The target was a phage protein from Staphylococcus.

Target sequence: MNTDTLCRMLMEEDYQFTDEGYEIVVSLYGKEVVIKDDTTVYEMIYDDVKKIAYDVTDVMIELQNVTPN

Starting nanobody, numbered sequentially along the chain: QVQLQESGGGLVQAGGSLTLSCAVSGLTDSLGAVGWFRQAPGKEREFVAAILLRIGVTYYTDSVKGRFTISRDNAKNTVFLQMNSLKPEDTAVYYCAAMRRGPQRRVPNPSSYDYWGQGTQVTVSS

Modelled complex:
Amino acid sequence: MNTDTLCRMLMEEDYQFTDEGYEIVVSLYGKEVVIKDDTTVYEMIYDDVKKIAYDVTDVMIELQNVTPN
Amino acid sequence: QVQLQESGGGLVQAGGSLTLSCAVSGLTDSLGAVGWFRQAPGKEREFVAAILLRIGVTYYTDSVKGRFTISRDNAKNTVFLQMNSLKPEDTAVYYCAAMRRGPQRRVPNPSSYDYWGQGTQVTVSS
Repeated sequence: MNTDTLCRMLMEEDYQFTDEGYEIVVSLYGKEVVIKDDTTVYEMIYDDVKKIAYDVTDVMIELQNVTPN
Repeated sequence: QVQLQESGGGLVQAGGSLTLSCAVSGLTDSLGAVGWFRQAPGKEREFVAAILLRIGVTYYTDSVKGRFTISRDNAKNTVFLQMNSLKPEDTAVYYCAAMRRGPQRRVPNPSSYDYWGQGTQVTVSS
């Protein structure tokens, strides 16, 4: 997976995030969205669920499914 | 100040195609996304598609995936909605909208959009 591209897209879209090596943590609506590079996919964990993203574009799309509640 | 002007609406038979254009002018460096919404009579305005201007990621509502394509001409500050395989249920007034850059903006949410065009009618006959 291409973490450099993911971080660049997050910065361009003004997301607040930290690169913690193994994972990236995005702060959104007072929640944390954990993004793990699982070799062939990204695993996205928030609101006690796990979502699979197949590329960086899918990560950016799934971030729009995170809600303020 | 940002201004949006839609064009390209009209009457088309089911199965047909139509391209909408949205000309964006003004302080465009402040914009993060341009999107299309539609409103049929008696219904609420609903999200159709959007493009993030800095990274080019596109978003679509489920009912248009595979049929509609949003794109941008960087040189002309114009956003297009290519509508293929049109159905009578696509009949609506289509609005172009733009949102300012900023954290935690929700792309499908009409309340996230700061600037709106006047709308262009699309009518799909069976």

All structures and effects on binding described here were inferred by computation, and none was measured.

The first variant was Y59S+Q104T. In the binder's CDR2, Y59 hydrogen-bonded to the backbone of target M60 and lay against I61 and Q64, while Q104 in CDR3 rested on target L28 and Y29. The pair was expected to hurt badly. No reliable pose emerged, perhaps because the shorter side chains could no longer cover these two patches.

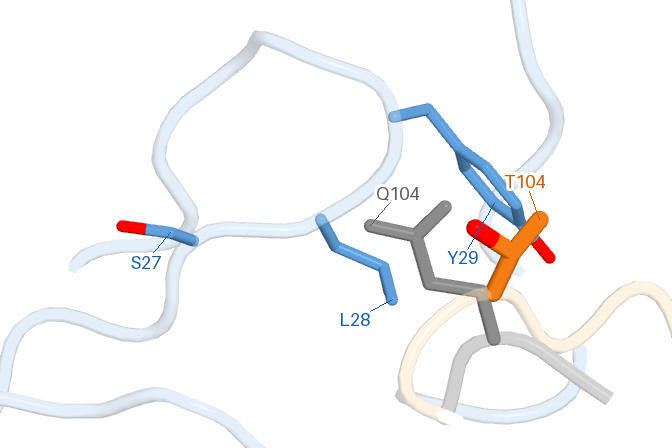
Q104T beside target S27, L28 and Y29, with the old side chain in gray, the new one in orange and target residues in blue. The close-ups each come from a single predicted structure, whose polar contacts are dashed; some don't hold up in repeat predictions, and the text doesn't count them.

L52S, also made on the starting design, replaced a CDR2 leucine that leaned on target E13. This change was expected to help, and it gave the best design so far. S52 hydrogen-bonded to E13, and a small hydroxyl probably suited the carboxylate better than a hydrocarbon had. Elsewhere in the binder, V57 gained contact with target I61 and the G102 backbone bonded to target D14, although Y59 lost its bond to target M60.

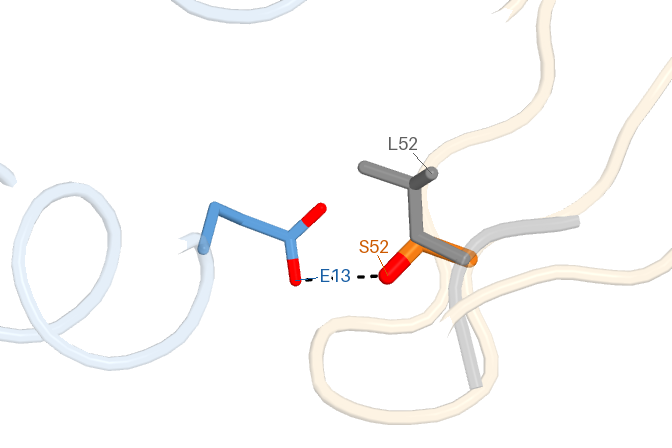
L52S next to target E13.

On the L52S design, P103R changed a CDR3 proline that only grazed target D14. It was expected to hurt severely and was dropped. The binder could not be placed with confidence, even though an arginine near an aspartate might seem attractive. The proline ring may have mattered more for shaping the loop than for touching the target.

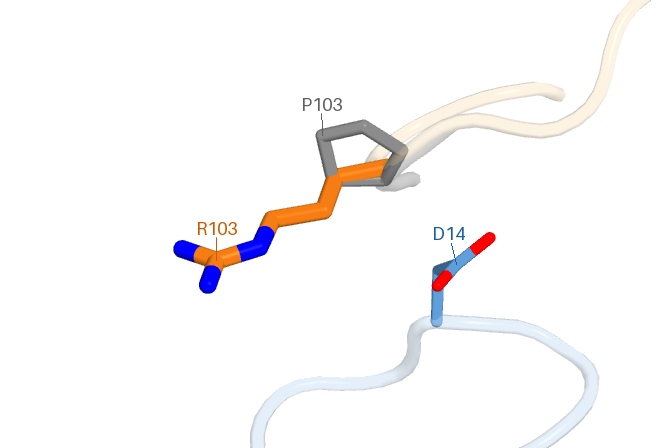
P103R near target D14, with the variant laid onto the earlier pose.

Next came R54M+R105F. In the best design so far, R54 in CDR2 brushed target E12 and E13, and R105 in CDR3 just reached target Q64. Together the changes were expected to hurt. M54 stayed in marginal contact with the same glutamates, and F105 settled against target E13. Removing two positive charges near an acidic patch plausibly cost more than the new ring contact returned.

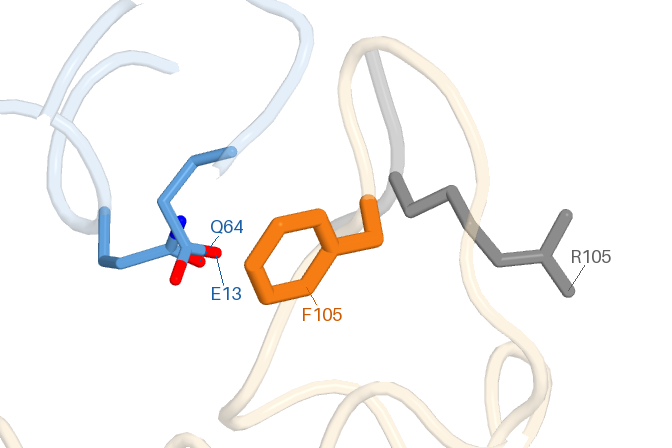
R105F with target E13 and Q64.

S52E exchanged the CDR2 serine that hydrogen-bonded to target E13. The expectation was that it would hurt greatly, so serine stayed. The variant had no dependable pose. A glutamate here would have brought a longer, negatively charged side chain up to another carboxylate, which probably explained why it fared worse than a small neutral donor.

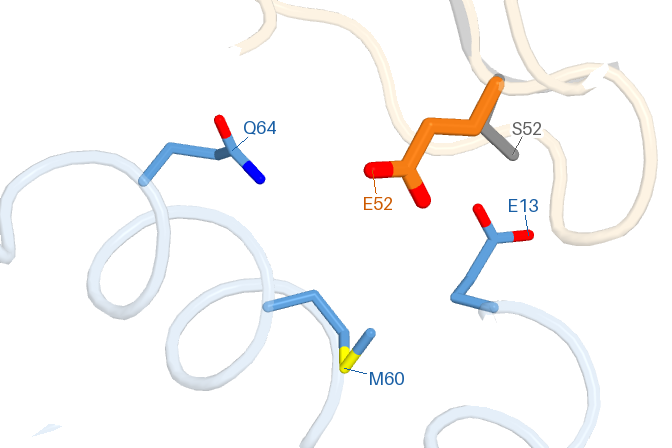
S52E among target E13, M60 and Q64.

G102A+V107H altered two CDR3 residues that bonded through their backbones, G102 to target D14 and V107 to target Q64, against which the valine also packed. This variant was expected to hurt. H107 kept both contacts with Q64 and added a hydrogen bond, but A102 lost the bond to D14 and hardly met it. The loop may have needed glycine's conformational freedom there, although the histidine's effect was not isolated.

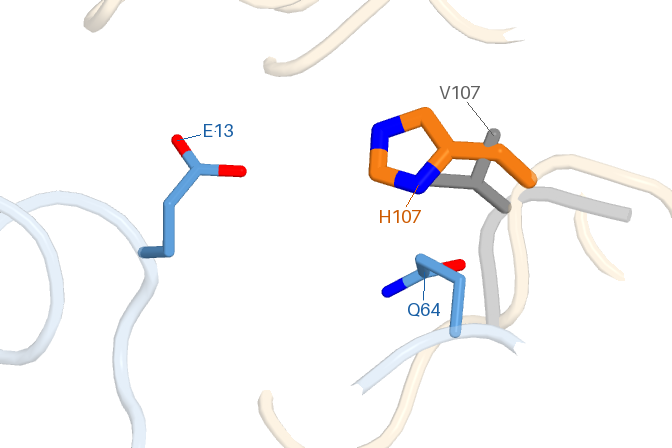
V107H with target E13 and Q64.

In CDR3, R106 lay across target Y29 and P68, and the next variant was R106P. Proline was expected to hurt a great deal. No trustworthy pose was found. Because proline restricts the backbone and lacks an amide hydrogen, it could have distorted the loop right beside binder V107 and its bond to target Q64.

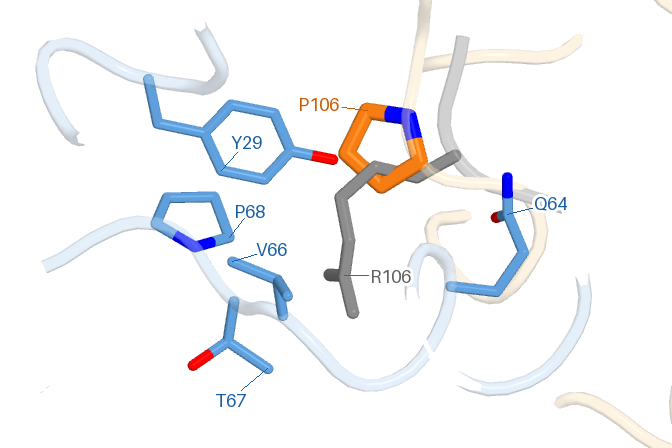
R106P with target Y29, Q64, V66, T67 and P68.

Y59V+R101G combined a change in CDR2, where Y59 rested on target I61 and Q64, with one in CDR3, where R101 lightly touched target E12 and D14. The combination was expected to hurt heavily, and its placement on the target was uncertain. Both variants that shortened Y59 had now fared poorly, suggesting a role for the broad ring against the target helix. Each carried a second change, however, and here glycine removed a charge and might have loosened CDR3.

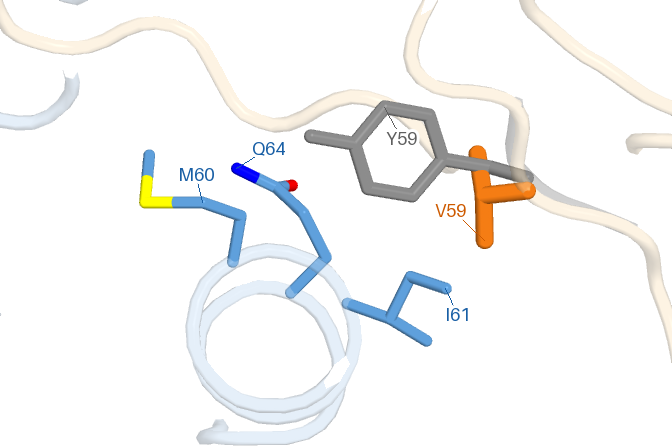
Y59V superposed on the earlier pose, beside target M60, I61 and Q64.

R106K+P108F replaced the CDR3 arginine lying on target Y29 and P68, along with a proline that skimmed target Q64. These changes were expected to hurt sharply. The modelling settled on no convincing complex. Keeping a positive charge at binder position 106 was evidently not enough in this pairing, though the bulky phenylalanine could also have disturbed the loop.

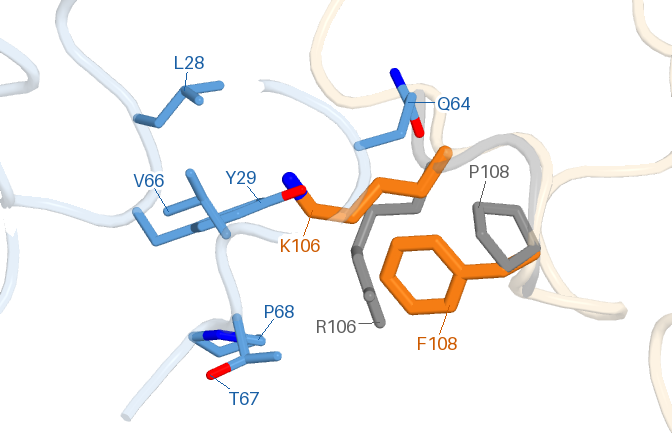
R106K+P108F laid onto the earlier pose, near target L28, Y29, Q64 and P68.

R106H changed the same arginine alone, again at its contact with target Y29 and P68. Histidine was expected to hurt badly and gave no reliable pose. Its shorter, stiffer and mostly neutral side chain may have been unable to span the surface that arginine covered.

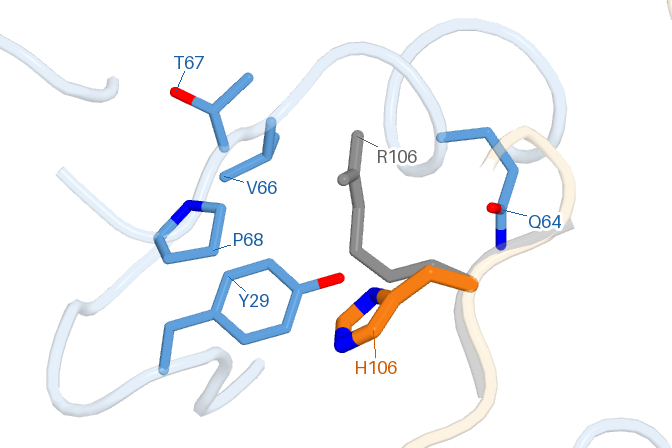
R106H overlaid on the earlier pose, with target Y29, Q64, V66 and P68.

With R106Y+P108T, the residues replaced were once more the arginine on target Y29 and P68 and the proline at the edge of target Q64. The pair was expected to hurt, leaving L52S as the best design so far. Y106 retained Y29 but not P68, and T108 scarcely touched Q64. The backbone of binder R105 gained a bond to target Q64, while G102 lost its bond to target D14 and V57 came off target M60. The loop seemed to accommodate the new residues at the expense of contacts elsewhere.

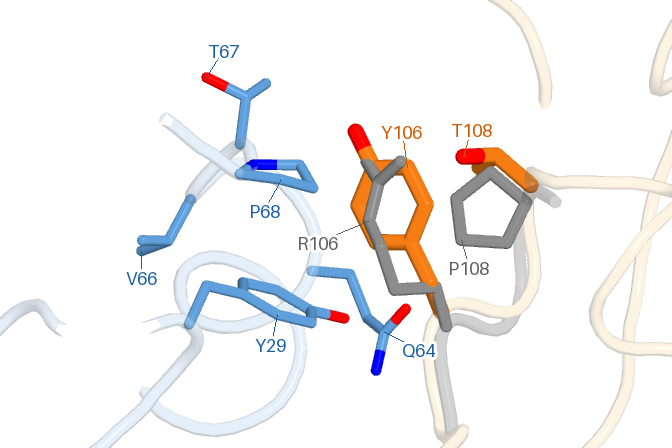
R106Y+P108T with target Y29, Q64, V66 and P68.

T58P+P103K involved two peripheral residues: T58 in CDR2 made glancing contact with target I61, as P103 in CDR3 did with target D14. The variant was expected to hurt severely, and it could not be positioned with any certainty. The resemblance to P103R pointed toward the loss of P103 as a cause, but left the effect of T58P open.

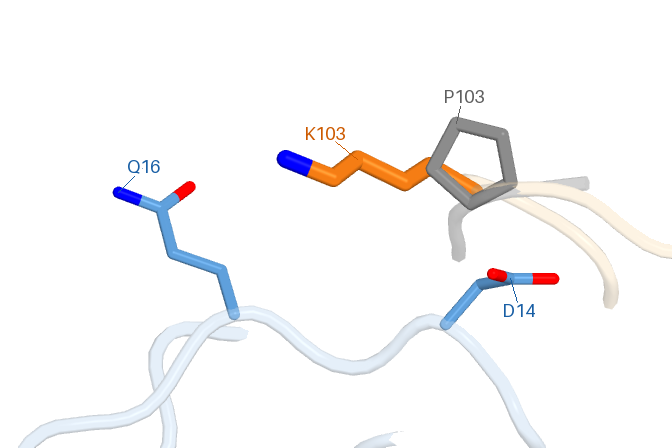
P103K placed on the earlier pose, near target D14 and Q16.

G32R+T58P paired the same CDR2 change, at the fringe of target I61, with the replacement of a CDR1 glycine that had no consistent target contact. This combination was expected to help, and both changes joined L52S in the best design so far. R32 packed against target E13 and formed a salt bridge with it, while P58 still only grazed I61. Binder R54 also gained a salt bridge to target E12, and Q104 and R106 bonded to the backbones of target Y29 and Q64, respectively. An added positive charge at the acidic patch was a plausible reason, but the proline might have contributed by stiffening CDR2.

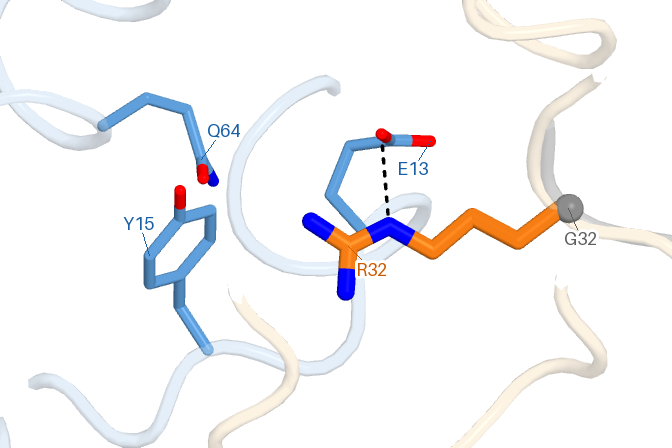
G32R with target E13, Y15 and Q64.

On that design, R106T+P108R was tried. R106 lay on target Y29 and P68 and bonded to the backbones of Q64 and V66, whereas P108 made little contact with target Q64. The two changes were expected to help and were carried forward. T106 nestled against target L28, Y29 and Q64, bonding to Y29 through both backbone and side chain. R108 ran along target Q64 and hydrogen-bonded to N65.

Farther away, binder R54 gained packing and a hydrogen bond at target E12, and P103 met target Q16, while V57 left target I61 and R101 lost its bond to the E12 backbone. A compact threonine may have let the loop sit closer to Y29 as the new arginine reached along the helix, though neither change was tested alone.

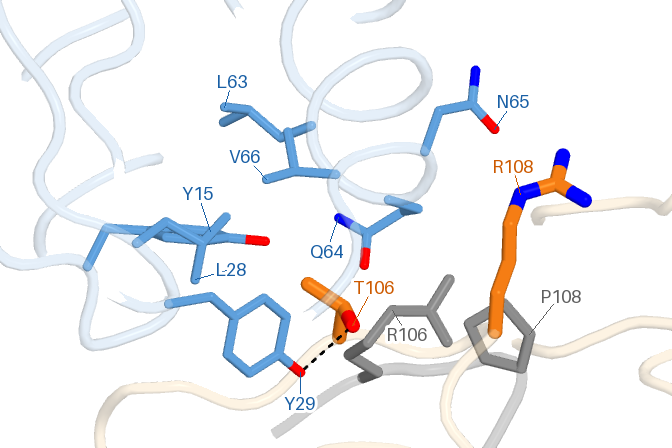
R106T+P108R among target L28, Y29, Q64, N65 and V66.

I55M+R108I followed. I55 in CDR2 sat among target M9, E12, E13 and M60, and R108 in CDR3 contacted target Q64 and N65. Relative to the best design so far, the variant was expected to hurt greatly. M55 kept its other neighbours but lost M60, and I108 stayed on Q64 without the bond to N65. Binder R32 also lost its packing and salt bridge with target E13, and V57 parted from target T57. A poorer fit of unbranched methionine and the loss of a polar side chain at 108 could both have contributed.

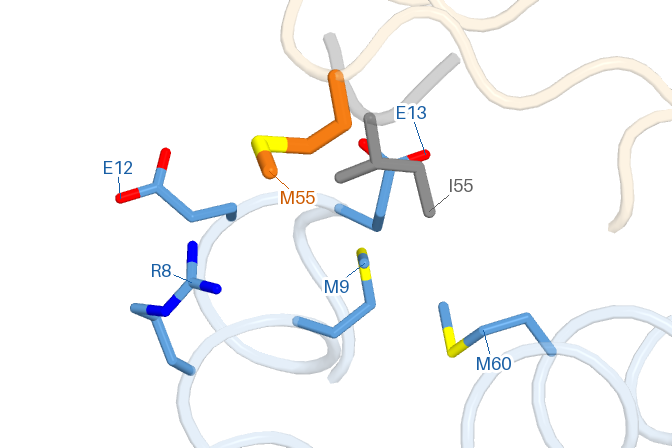
I55M surrounded by target R8, M9, E12, E13 and M60.

G102Y put an aromatic side chain on the CDR3 glycine whose backbone bonded to target D14. This single change was expected to hurt a great deal. Y102 found no lasting contact with the target. Binder R32 lost its packing on target E13 and its bond to that residue's backbone, and P103 left target Q16, although V57 regained target M60. Taken with the earlier alanine variant, this suggested that the loop's shape depended on having no side chain at 102.

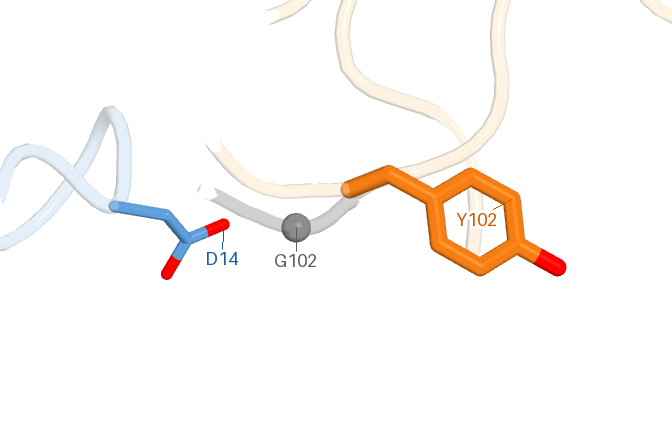
G102Y near target D14.

P103V+R108F changed the CDR3 proline resting on target Q16 and the arginine that engaged target Q64 and N65. The expectation was that the pair would hurt heavily. The binder shifted on the target, with V103 only brushing D14 and F108 lying on Q64 with no bond to N65. Binder Q104 traded its bonds to target Q16 and the S27 backbone for packing and a bond with Y15. R54 lost its bond to the target E12 backbone, and V57 picked up target M60. Losing both a backbone restraint and a polar anchor probably allowed the rearrangement.

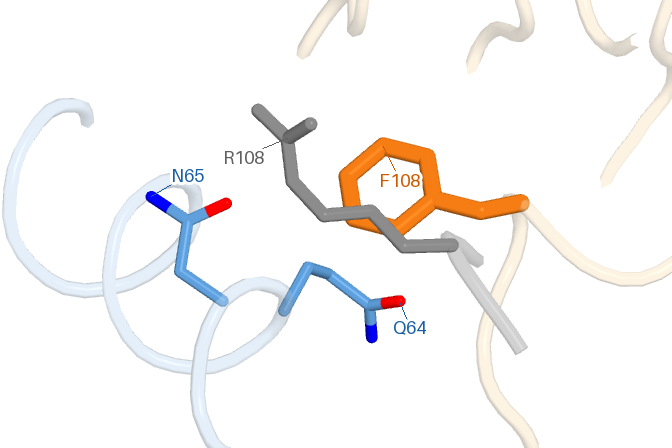
R108F beside target Q64 and N65.

The best design overall was G32R+L52S+T58P+R106T+P108R. Together these changes were expected to help greatly relative to the start, and the interface was modelled with confidence.

Final sequence: QVQLQESGGGLVQAGGSLTLSCAVSGLTDSLRAVGWFRQAPGKEREFVAAISLRIGVPYYTDSVKGRFTISRDNAKNTVFLQMNSLKPEDTAVYYCAAMRRGPQRTVRNPSSYDYWGQGTQVTVSS

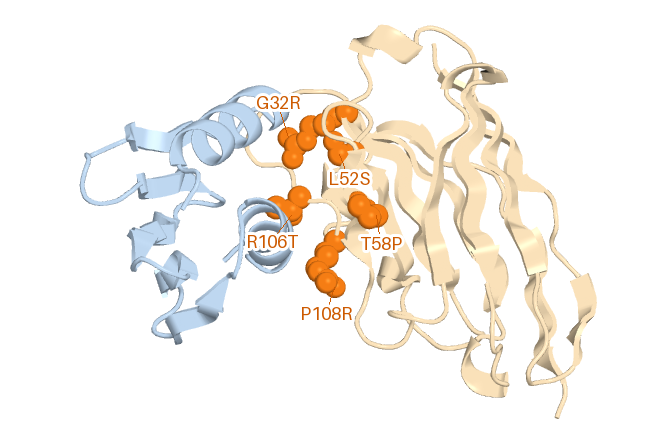
The whole final complex, with the target in pale blue, the binder in pale orange and side chains that differ from the start as orange spheres.

The predictions favored a binder that met the target's acidic E12, E13 and D14 with positive charge and hydrogen bonds. On the binder, that meant arginines at 32 and 54, a small hydroxyl at 52, and glycine at 102 for a backbone bond to target D14. Beside this patch, the favored design kept hydrophobic packing from CDR2: branched I55 against target M9 and M60, V57 on target T57, and the Y59 ring on target I61 and Q64.

In CDR3, the predictions favored proline at 103 against target Q16, glutamine at 104 bonding to target Q16, S27 and Y29, and the V107 backbone bonding to target Q64. Threonine at 106 paired with arginine at 108 added polar contacts to target Y29 and N65. The clearest things to avoid in the binder were glutamate at 52, a bulky residue at 102, arginine at 103, and proline or histidine at 106. Shortening Y59, replacing I55 or R54, and putting a hydrophobic residue in place of R108 were also disfavored, although that evidence came only from paired changes.